# Variants of a minibinder against sporulation protein YabP

The target was sporulation protein YabP from a Clostridiales bacterium.

Target sequence: MQEMNVKHTVLIEQRKNITVSGVESVVAFSEVKITLALIGGEKMYVAGSGLKITAFSKSSGAFTAEGSVTGVSYGGKSFAARLFK

Starting binder: SKNYSLSFYLNGGKGSKSLSKKEIEKIADKAIKEVLKNSKIKIKKEDREKLIKFLEKLAKSGKKYKVVIQVVIDPDSNGEDYYIFLGANEVKN

The predicted pose of the binder on its target:
């Protein structure tokens, strides 16, 4: 069987729905901030209000959430997360 | 999709004013019953303990929180398994 090619993508629809691929795990959750560990060790942050996780699959790396999405950012220097994972 | 969510407020105390472990367990069990009341999901022992420890940490903080519990069905499990997410935001009043 051929290996799967897992992409990292982010789709934000209407500032209300966010879909992320290439997610290894959900590191932290709150209604105002969600922290994701991406495959490869990098962290990604979703900022907003009233955030709710609507789907997560560890096997496919798919993550969805809804609410008011105000921003997305990346942990540019996540050496500690990659070294200790 | 079949996802379950519950929010509630938790007042943290300090020292002798903080909730006891037994009170925290009662809050956790009530929250689990409520969040899963319309589901056939049975909470795993490890997830119950995760919630208890999460609430214990908040209960000792001296702050008030809005706590959110989400139970999200694992699509890879034929509906029989789930992920649990626990979050809290400090509430100022």
């Amino acid at each position: 069987m051929q290996e799967m090619n897992v992409k990292h993508t982010v789709l934000i629809e209407q500032r209300k729905n966010i879909t992320v691929s290439g997610v290894e795990s959900v590191v932290a959750f709150s209604e105002v901030k969600i922290t994701l560990a991406l495959i490869g060790g990098e962290k990604m942050y979703v900022a907003g209000s009233g955030l709710k996780i609507t789907a997560f699959s560890k096997s496919s790396g798919a993550f969805t959430a809804e609410g008011s999405v105000t921003g997305v950012s990346y942990g540019g220097k996540s050496f500690a997360a990659r070294l200790f994972k | 999709s079949k996802n379950y969510s519950l929010s509630f407020y938790l007042n943290g105390g300090k020292g002798s004013k903080s909730l006891s472990k037994k009170e925290i367990e009662k809050i956790a069990d009530k929250a689990i019953k409520e969040v899963l009341k319309n589901s056939k999901i049975k909470i795993k022992k490890e997830d119950r303990e995760k919630l208890i420890k999460f609430l214990e940490k908040l209960a000792k903080s001296g702050k008030k929180y809005k706590v959110v519990i989400q139970v999200v069905i694992d699509p890879d499990s034929n509906g029989e398994d789930y992920y649990i997410f626990l979050g809290a935001n400090e509430v100022k009043n």

All structures and binding effects described here were computed, not measured.

## Asn89→Lys

The Asn89→Lys variant was predicted to bind much less strongly than the starting design. Asn89, on the binder's third strand, had grazed the target's Ser30, Glu31 and Val32, while lysine only brushed Val32. So small a change in contacts did not explain the drop.

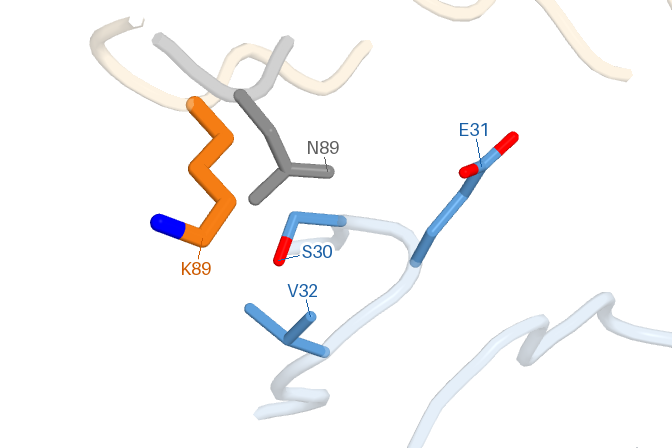
Asn89→Lys near Ser30, Glu31 and Val32, with the old side chain gray, the new one orange and target residues blue. Only one of the repeated predictions is pictured each time, with dashes for its possible hydrogen bonds; only those that persist from model to model count as bonds in the text.

## Gln70→Met + Tyr83→Trp + Phe85→Arg

Gln70→Met + Tyr83→Trp + Phe85→Arg likely made a far poorer binder, with no reliable docking position. On the second strand, Gln70 had hydrogen-bonded to the backbone of the target's Ile53. On the third, Tyr83 had rested on the target's Phe56, and Phe85 on Val26, Phe29, Ile53 and Phe56. Arginine probably suited that hydrophobic patch poorly, though its effect was not isolated.

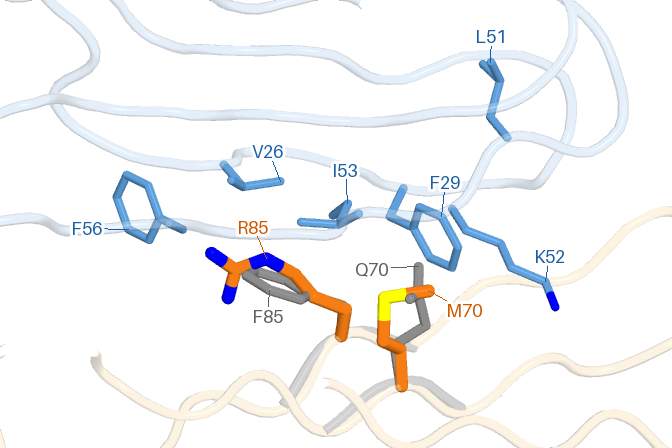
Phe85→Arg and Gln70→Met, overlaid on the earlier pose, with the target's Phe29, Ile53 and Phe56.

## Gln70→Asn

Introducing Gln70→Asn raised the predicted affinity. The shorter amide kept the hydrogen bond to the target's Ile53 backbone and the contacts with Phe29 and Lys52, while packing less on Ile53. The binder's Val72 gained contact with the target's Thr54, although Tyr83 lost its bond to the target's Lys58 backbone. A shorter reach may have let the strands settle together better. This variant became the current lead.

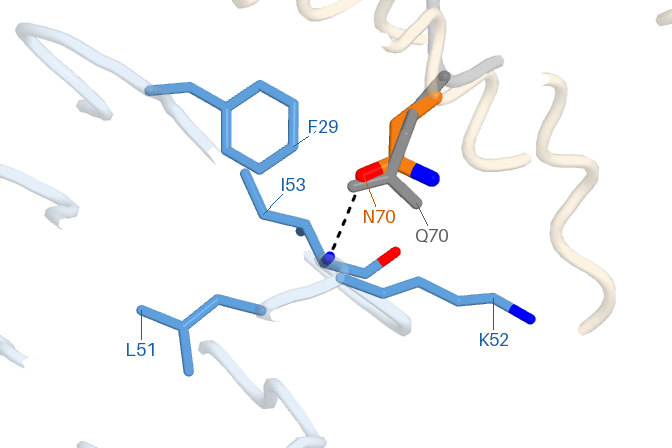
Gln70→Asn beside the target's Phe29, Lys52 and Ile53.

## Asn70→His + Val72→Leu + Ala88→Val

The Asn70→His + Val72→Leu + Ala88→Val variant appeared in the modelling to bind far more weakly than the current lead, and its placement was uncertain. Val72, on the second strand, had lain against the target's Ile53, Thr54 and Ala55, and Ala88 had skimmed Phe29 and Ser30. All three replacements added bulk, possibly crowding the interface.

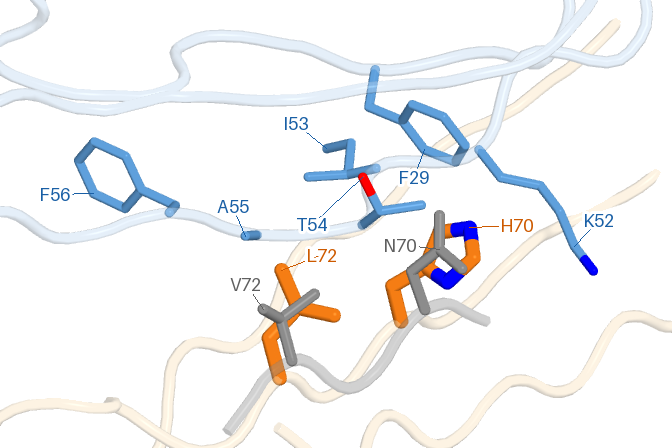
Val72→Leu and Asn70→His with the target's Phe29, Ile53, Thr54 and Ala55.

## Phe85→Trp + Leu86→Arg + Gly87→Leu

With Phe85→Trp + Leu86→Arg + Gly87→Leu, binding was expected to be much poorer. Along the third strand, Trp85 lost the target's Phe56, Arg86 made no lasting contact, and Leu87 pressed on Phe29 and Ser30, which glycine had only grazed. The binder's Val68 lost its packing on the target's Phe29 and Glu31, suggesting that the leucine wedged the surfaces apart.

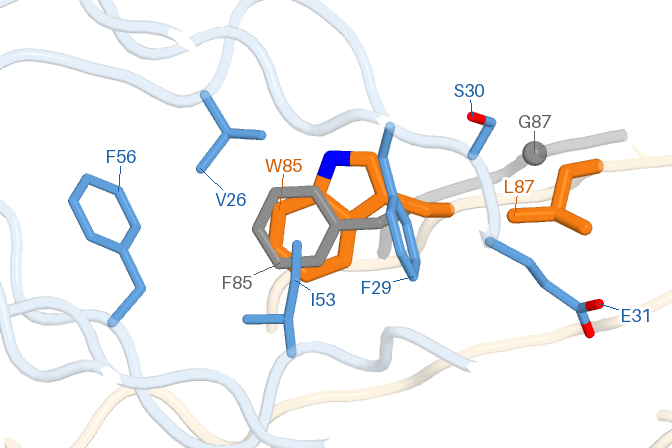
Phe85→Trp and Gly87→Leu against the target's Val26, Phe29, Ser30 and Ile53.

## Lys66→Arg

Lys66→Arg increased the computed affinity. Arginine, on the second strand, kept the salt bridge to the target's Glu31 without lysine's packing against it. The binder's Ser7 gained a hydrogen bond to the same glutamate, and Val68 reached the target's Ser30. The broad guanidinium group may have held Glu31 where both partners could engage it. The replacement joined Asn70 in the current lead.

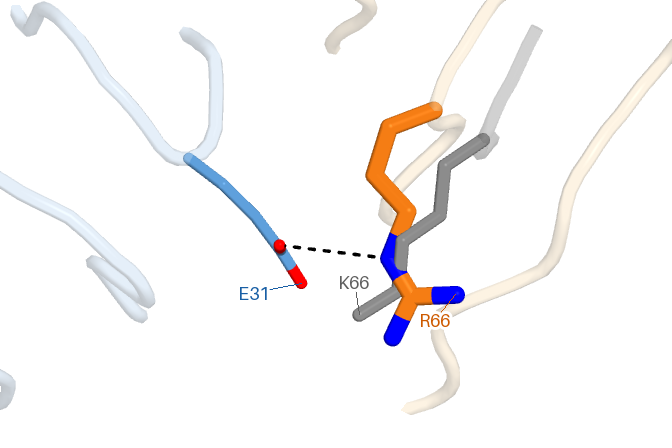
Lys66→Arg with the target's Glu31.

## Ser5→Phe + Val68→Tyr + Asn89→Glu

The Ser5→Phe + Val68→Tyr + Asn89→Glu variant was predicted to bind much less strongly. Phe5, on the first strand, added packing on the target's Phe29, Glu31 and Lys52, but Tyr68 lost Ser30, and Glu89 brought a negative charge close to Glu31. The binder's Arg66 and Ser7 both lost their bonds to Glu31, plausibly through crowding, repulsion or both.

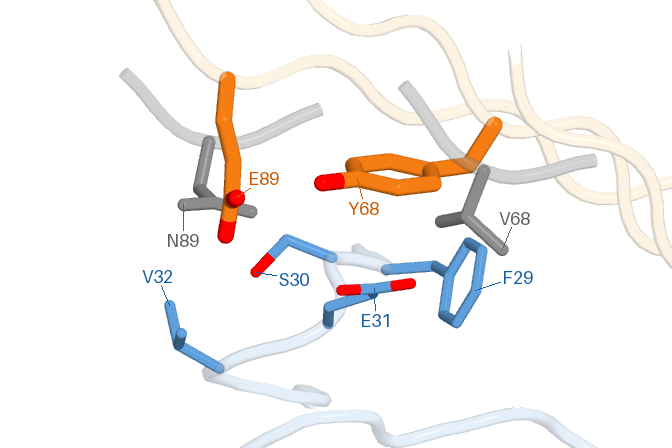
Val68→Tyr and Asn89→Glu near the target's Phe29, Ser30, Glu31 and Val32.

## Lys37→Asp + Asn70→Gln + Ala88→Gly

Lys37→Asp + Asn70→Gln + Ala88→Gly likely gave a far weaker binder. Loop position 37 stayed clear of the target, and the contacts at 70 and 88 were unchanged. However, the binder's Val72 slipped off the target's Ile53 and Thr54, and Val68 off Ser30. The result agreed with the earlier preference for asparagine, though glycine could also have loosened the third strand.

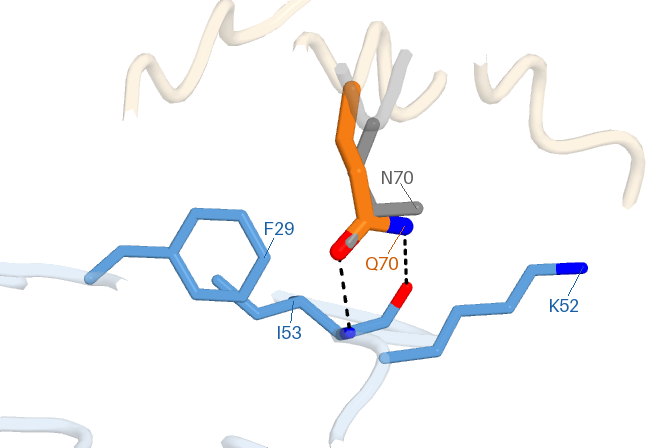
Asn70→Gln beside the target's Phe29, Lys52 and Ile53.

## Glu23→Asp

Introducing Glu23→Asp left the predicted affinity about the same. Neither acid at this position in the binder's first helix made a lasting contact with the target, and the current lead was kept.

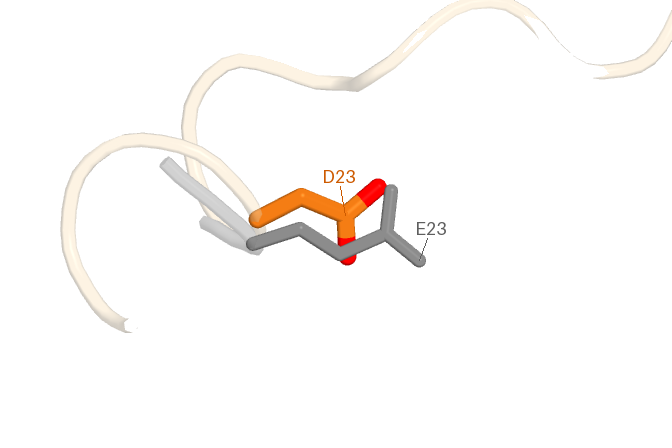
Glu23→Asp, with no target residue close enough to be drawn.

## Val68→Tyr

The Val68→Tyr variant seemed, in the model, to bind far less strongly. Tyrosine still lay on the target's Phe29 and Glu31 and even hydrogen-bonded to Glu31, but it lost Ser30. The binder's Arg66 and Ser7 lost their bonds to Glu31, and Asn89 came off the target's Val32. The large ring apparently disrupted more than its new bond repaid.

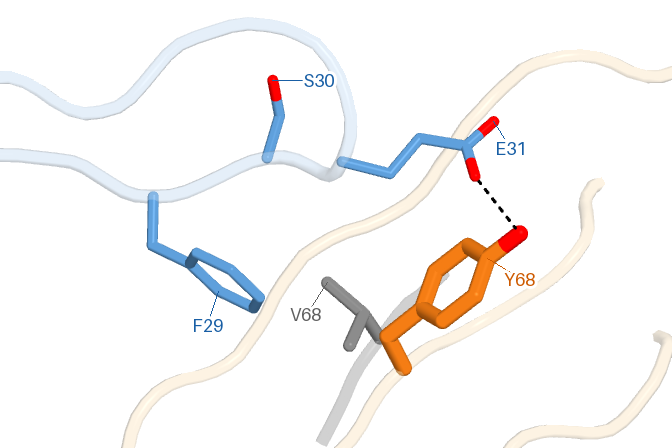
Val68→Tyr against the target's Phe29, Ser30 and Glu31.

## Ser5→Glu

Ser5→Glu was expected to make a much poorer binder. Serine had only brushed the target's Lys52, whereas glutamate formed a salt bridge with it. The new charge also sat near the target's Glu31, which lost its bond to the binder's Ser7. Repulsion probably outweighed the added ion pair.

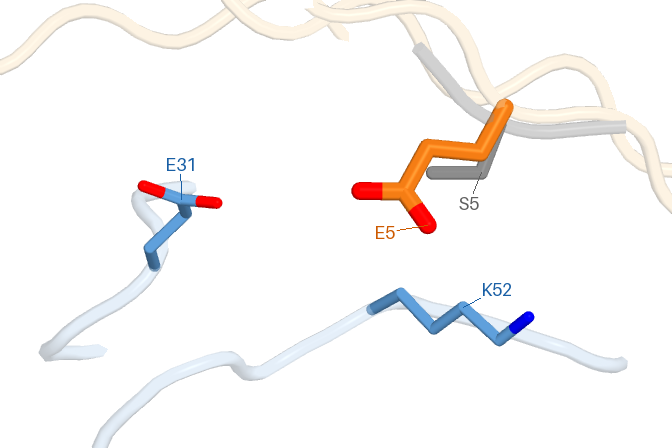
Ser5→Glu with the target's Glu31 and Lys52.

## Pro75→Leu + Asp76→Tyr + Phe85→Glu

Pro75→Leu + Asp76→Tyr + Phe85→Glu sharply lowered the predicted affinity and left no dependable binding arrangement. In a binder loop, Pro75 had rested on the target's Ser57, and Asp76 had hydrogen-bonded to Ser59. Losing these residues may have mattered, as may placing a charge where Phe85 had covered hydrophobic surface.

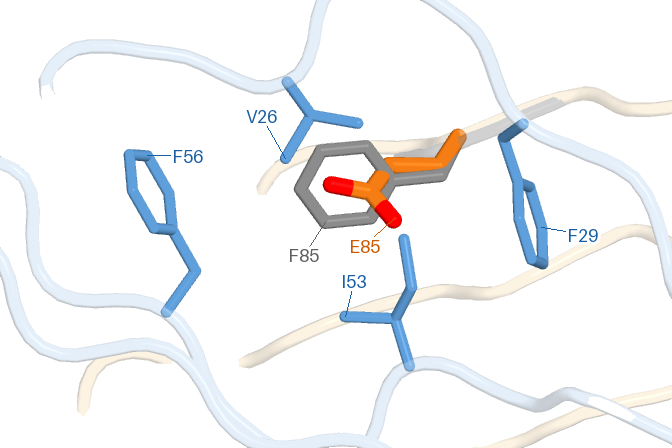
Phe85→Glu, overlaid on the earlier pose, with the target's Val26, Phe29, Ile53 and Phe56.

## Arg66→Ser

The Arg66→Ser variant was modelled as binding less strongly than the current lead. Short, neutral serine scarcely reached the target's Glu31, so the salt bridge disappeared. The contacts that the binder's Ser7 and Val68 had gained with arginine went too, supporting its role in organizing this region.

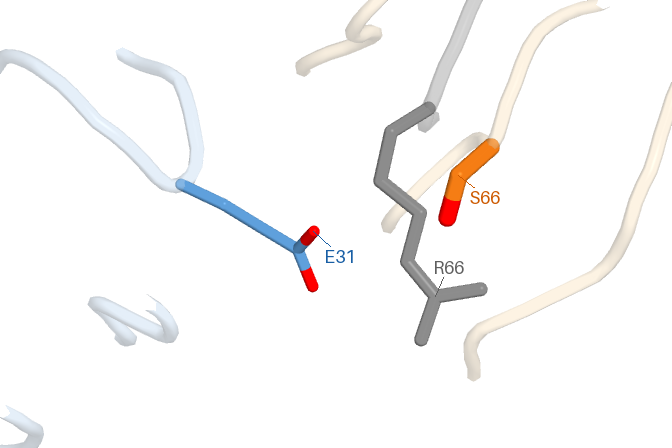
Arg66→Ser with the target's Glu31.

## Arg66→Asn + Asn70→Asp + Asp76→Pro

Arg66→Asn + Asn70→Asp + Asp76→Pro likely produced a far poorer binder. Asn66 offered the target's Glu31 a hydrogen bond in place of a salt bridge, and Pro76 gave up the bond to Ser59. Asp70 kept asparagine's contacts but put a charge beside the target's Phe29 and Ile53. Any of these could have contributed.

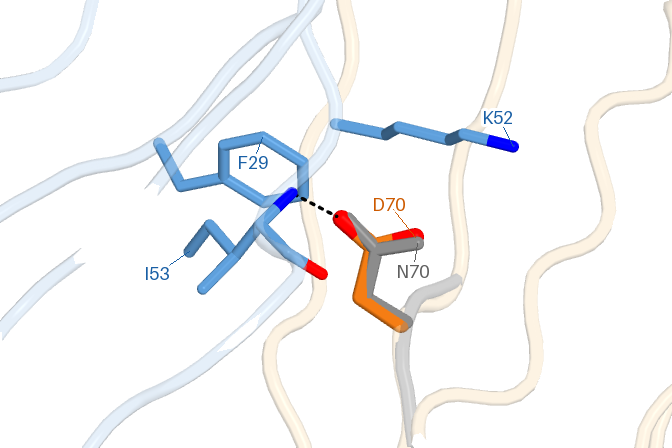
Asn70→Asp beside the target's Phe29, Lys52 and Ile53.

## Phe85→Trp

Introducing Phe85→Trp alone roughly preserved the computed affinity. Tryptophan covered the same target residues, Val26, Phe29, Ile53 and Phe56, although the binder's Asn70 lost contact with the target's Lys52. This tolerance pointed toward the replacements at 86 and 87 in the earlier triple variant's decline. The current lead kept phenylalanine.

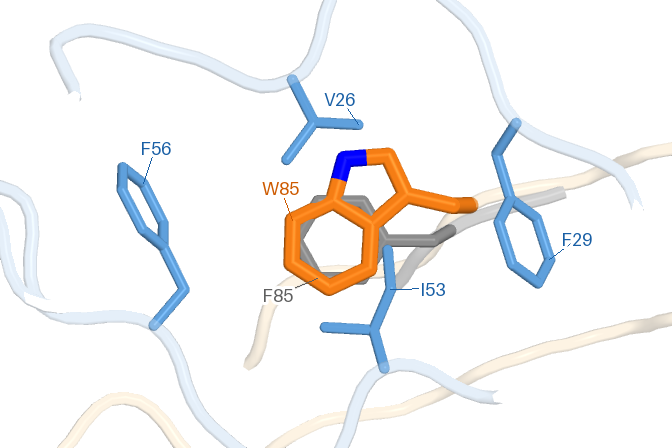
Phe85→Trp against the target's Val26, Phe29, Ile53 and Phe56.

## Ser5→Gly

The Ser5→Gly variant was predicted to bind about as strongly as the current lead. The faint touch on the target's Lys52 vanished, as did the packing of the binder's Asn70 on the target's Ile53. Serine seemed to contribute little, but it stayed in place.

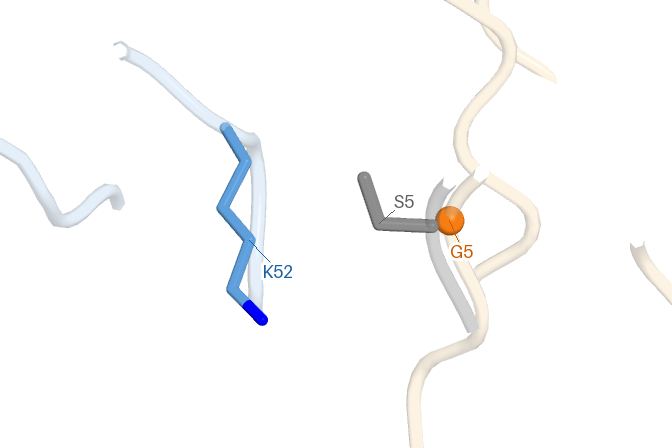
Ser5→Gly with the target's Lys52.

## Val68→Phe + Val72→Arg + Asn89→Lys

Val68→Phe + Val72→Arg + Asn89→Lys was expected to bind far more poorly, and the variant could not be placed with confidence. It combined a ring at 68, where tyrosine had been costly, with the previously unfavorable Lys89. It also put a long, charged side chain where Val72 had fitted against the target's Ile53 and Ala55.

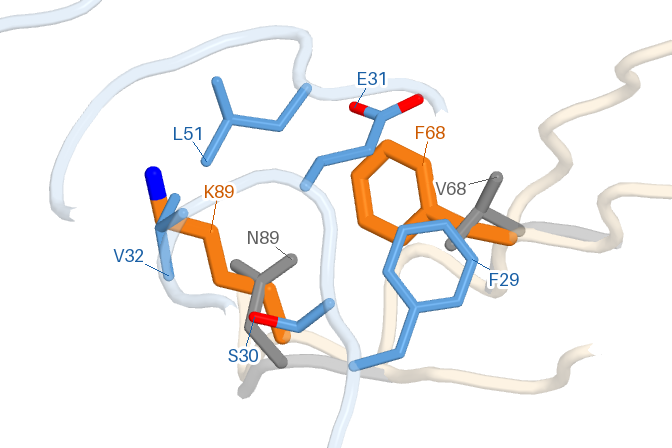
Val68→Phe and Asn89→Lys, overlaid on the earlier pose, with the target's Phe29, Ser30, Glu31 and Val32.

## Tyr65→Phe

Tyr65→Phe kept the predicted affinity about level. Although next to Arg66 on the second strand, neither ring engaged the target, so removing the hydroxyl cost no interface contact. The current lead was unchanged.

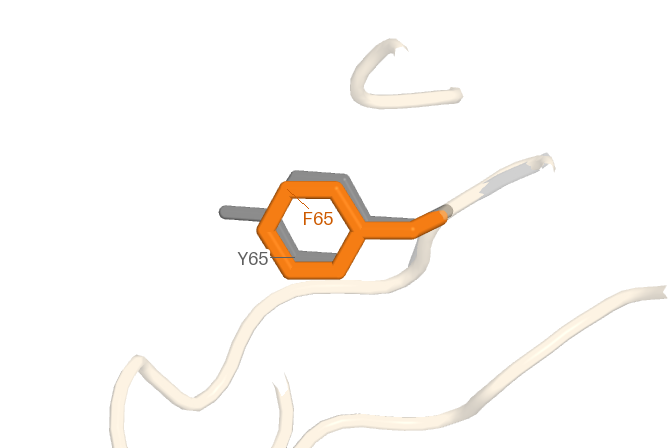
Tyr65→Phe, with no target residue near enough to be shown.

## Val68→Thr + Tyr83→Phe + Asn89→Tyr

The Val68→Thr + Tyr83→Phe + Asn89→Tyr variant was predicted to bind more strongly and became the current lead. Threonine, similar to valine in shape, kept the target's Phe29 and Glu31 but lost Ser30. Phe83 stayed on the target's Phe56, and Tyr89 packed on Glu31 as well as Val32. That broader coverage may have helped, though no replacement was tested alone. Meanwhile, the binder's Val72 lost the target's Thr54, and Phe85 lost Phe56.

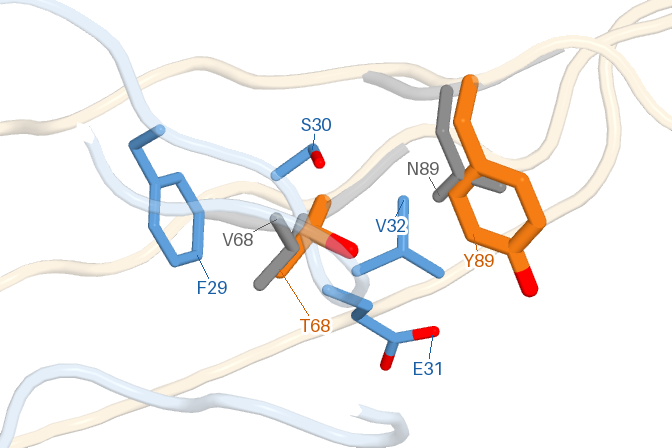
Val68→Thr and Asn89→Tyr near the target's Phe29, Ser30, Glu31 and Val32.

## The resulting design

The best design carried Lys66→Arg + Val68→Thr + Gln70→Asn + Tyr83→Phe + Asn89→Tyr. It was predicted to bind far better than the starting design, with a confidently modelled interface.

Final binder: SKNYSLSFYLNGGKGSKSLSKKEIEKIADKAIKEVLKNSKIKIKKEDREKLIKFLEKLAKSGKKYRVTINVVIDPDSNGEDYFIFLGAYEVKN

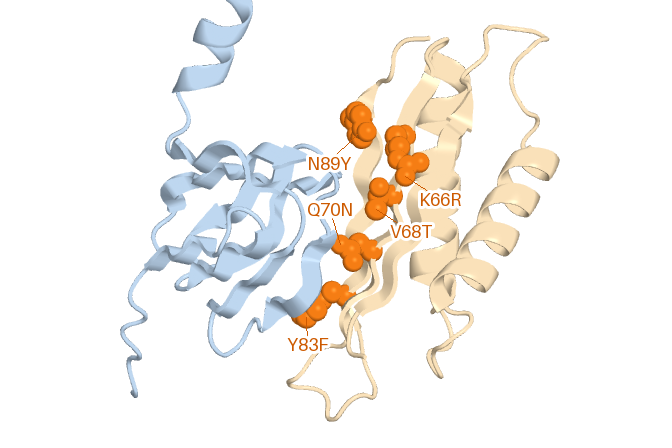
The whole final complex, with the target pale blue, the binder pale orange and side chains that differ from the start as orange spheres.

## What the predictions favored

The target's hydrophobic patch of Val26, Phe29, Ile53 and Phe56 favored aromatic cover from binder positions 83 and 85, with phenylalanine or tryptophan serving at 85. Its Ile53 backbone was better met by asparagine than glutamine at 70, flanked by compact residues: valine or threonine at 68 and valine at 72.

The target's Glu31 favored arginine at binder position 66, supported by Ser7, and the best design added Tyr89 against Glu31 and Val32. At the other end of the site, the binder's Pro75 and Asp76 met the target's Ser57 and Ser59, although their individual worth was untested.

The predictions argued against a large ring at binder position 68, glutamate at 5 and lysine at 89. Less directly, from combined replacements, they disfavored charge at 85, glutamate at 89 and extra bulk at 72 or 87. A new hydrogen bond or salt bridge did not pay when it disturbed the existing bonds to the target's Glu31.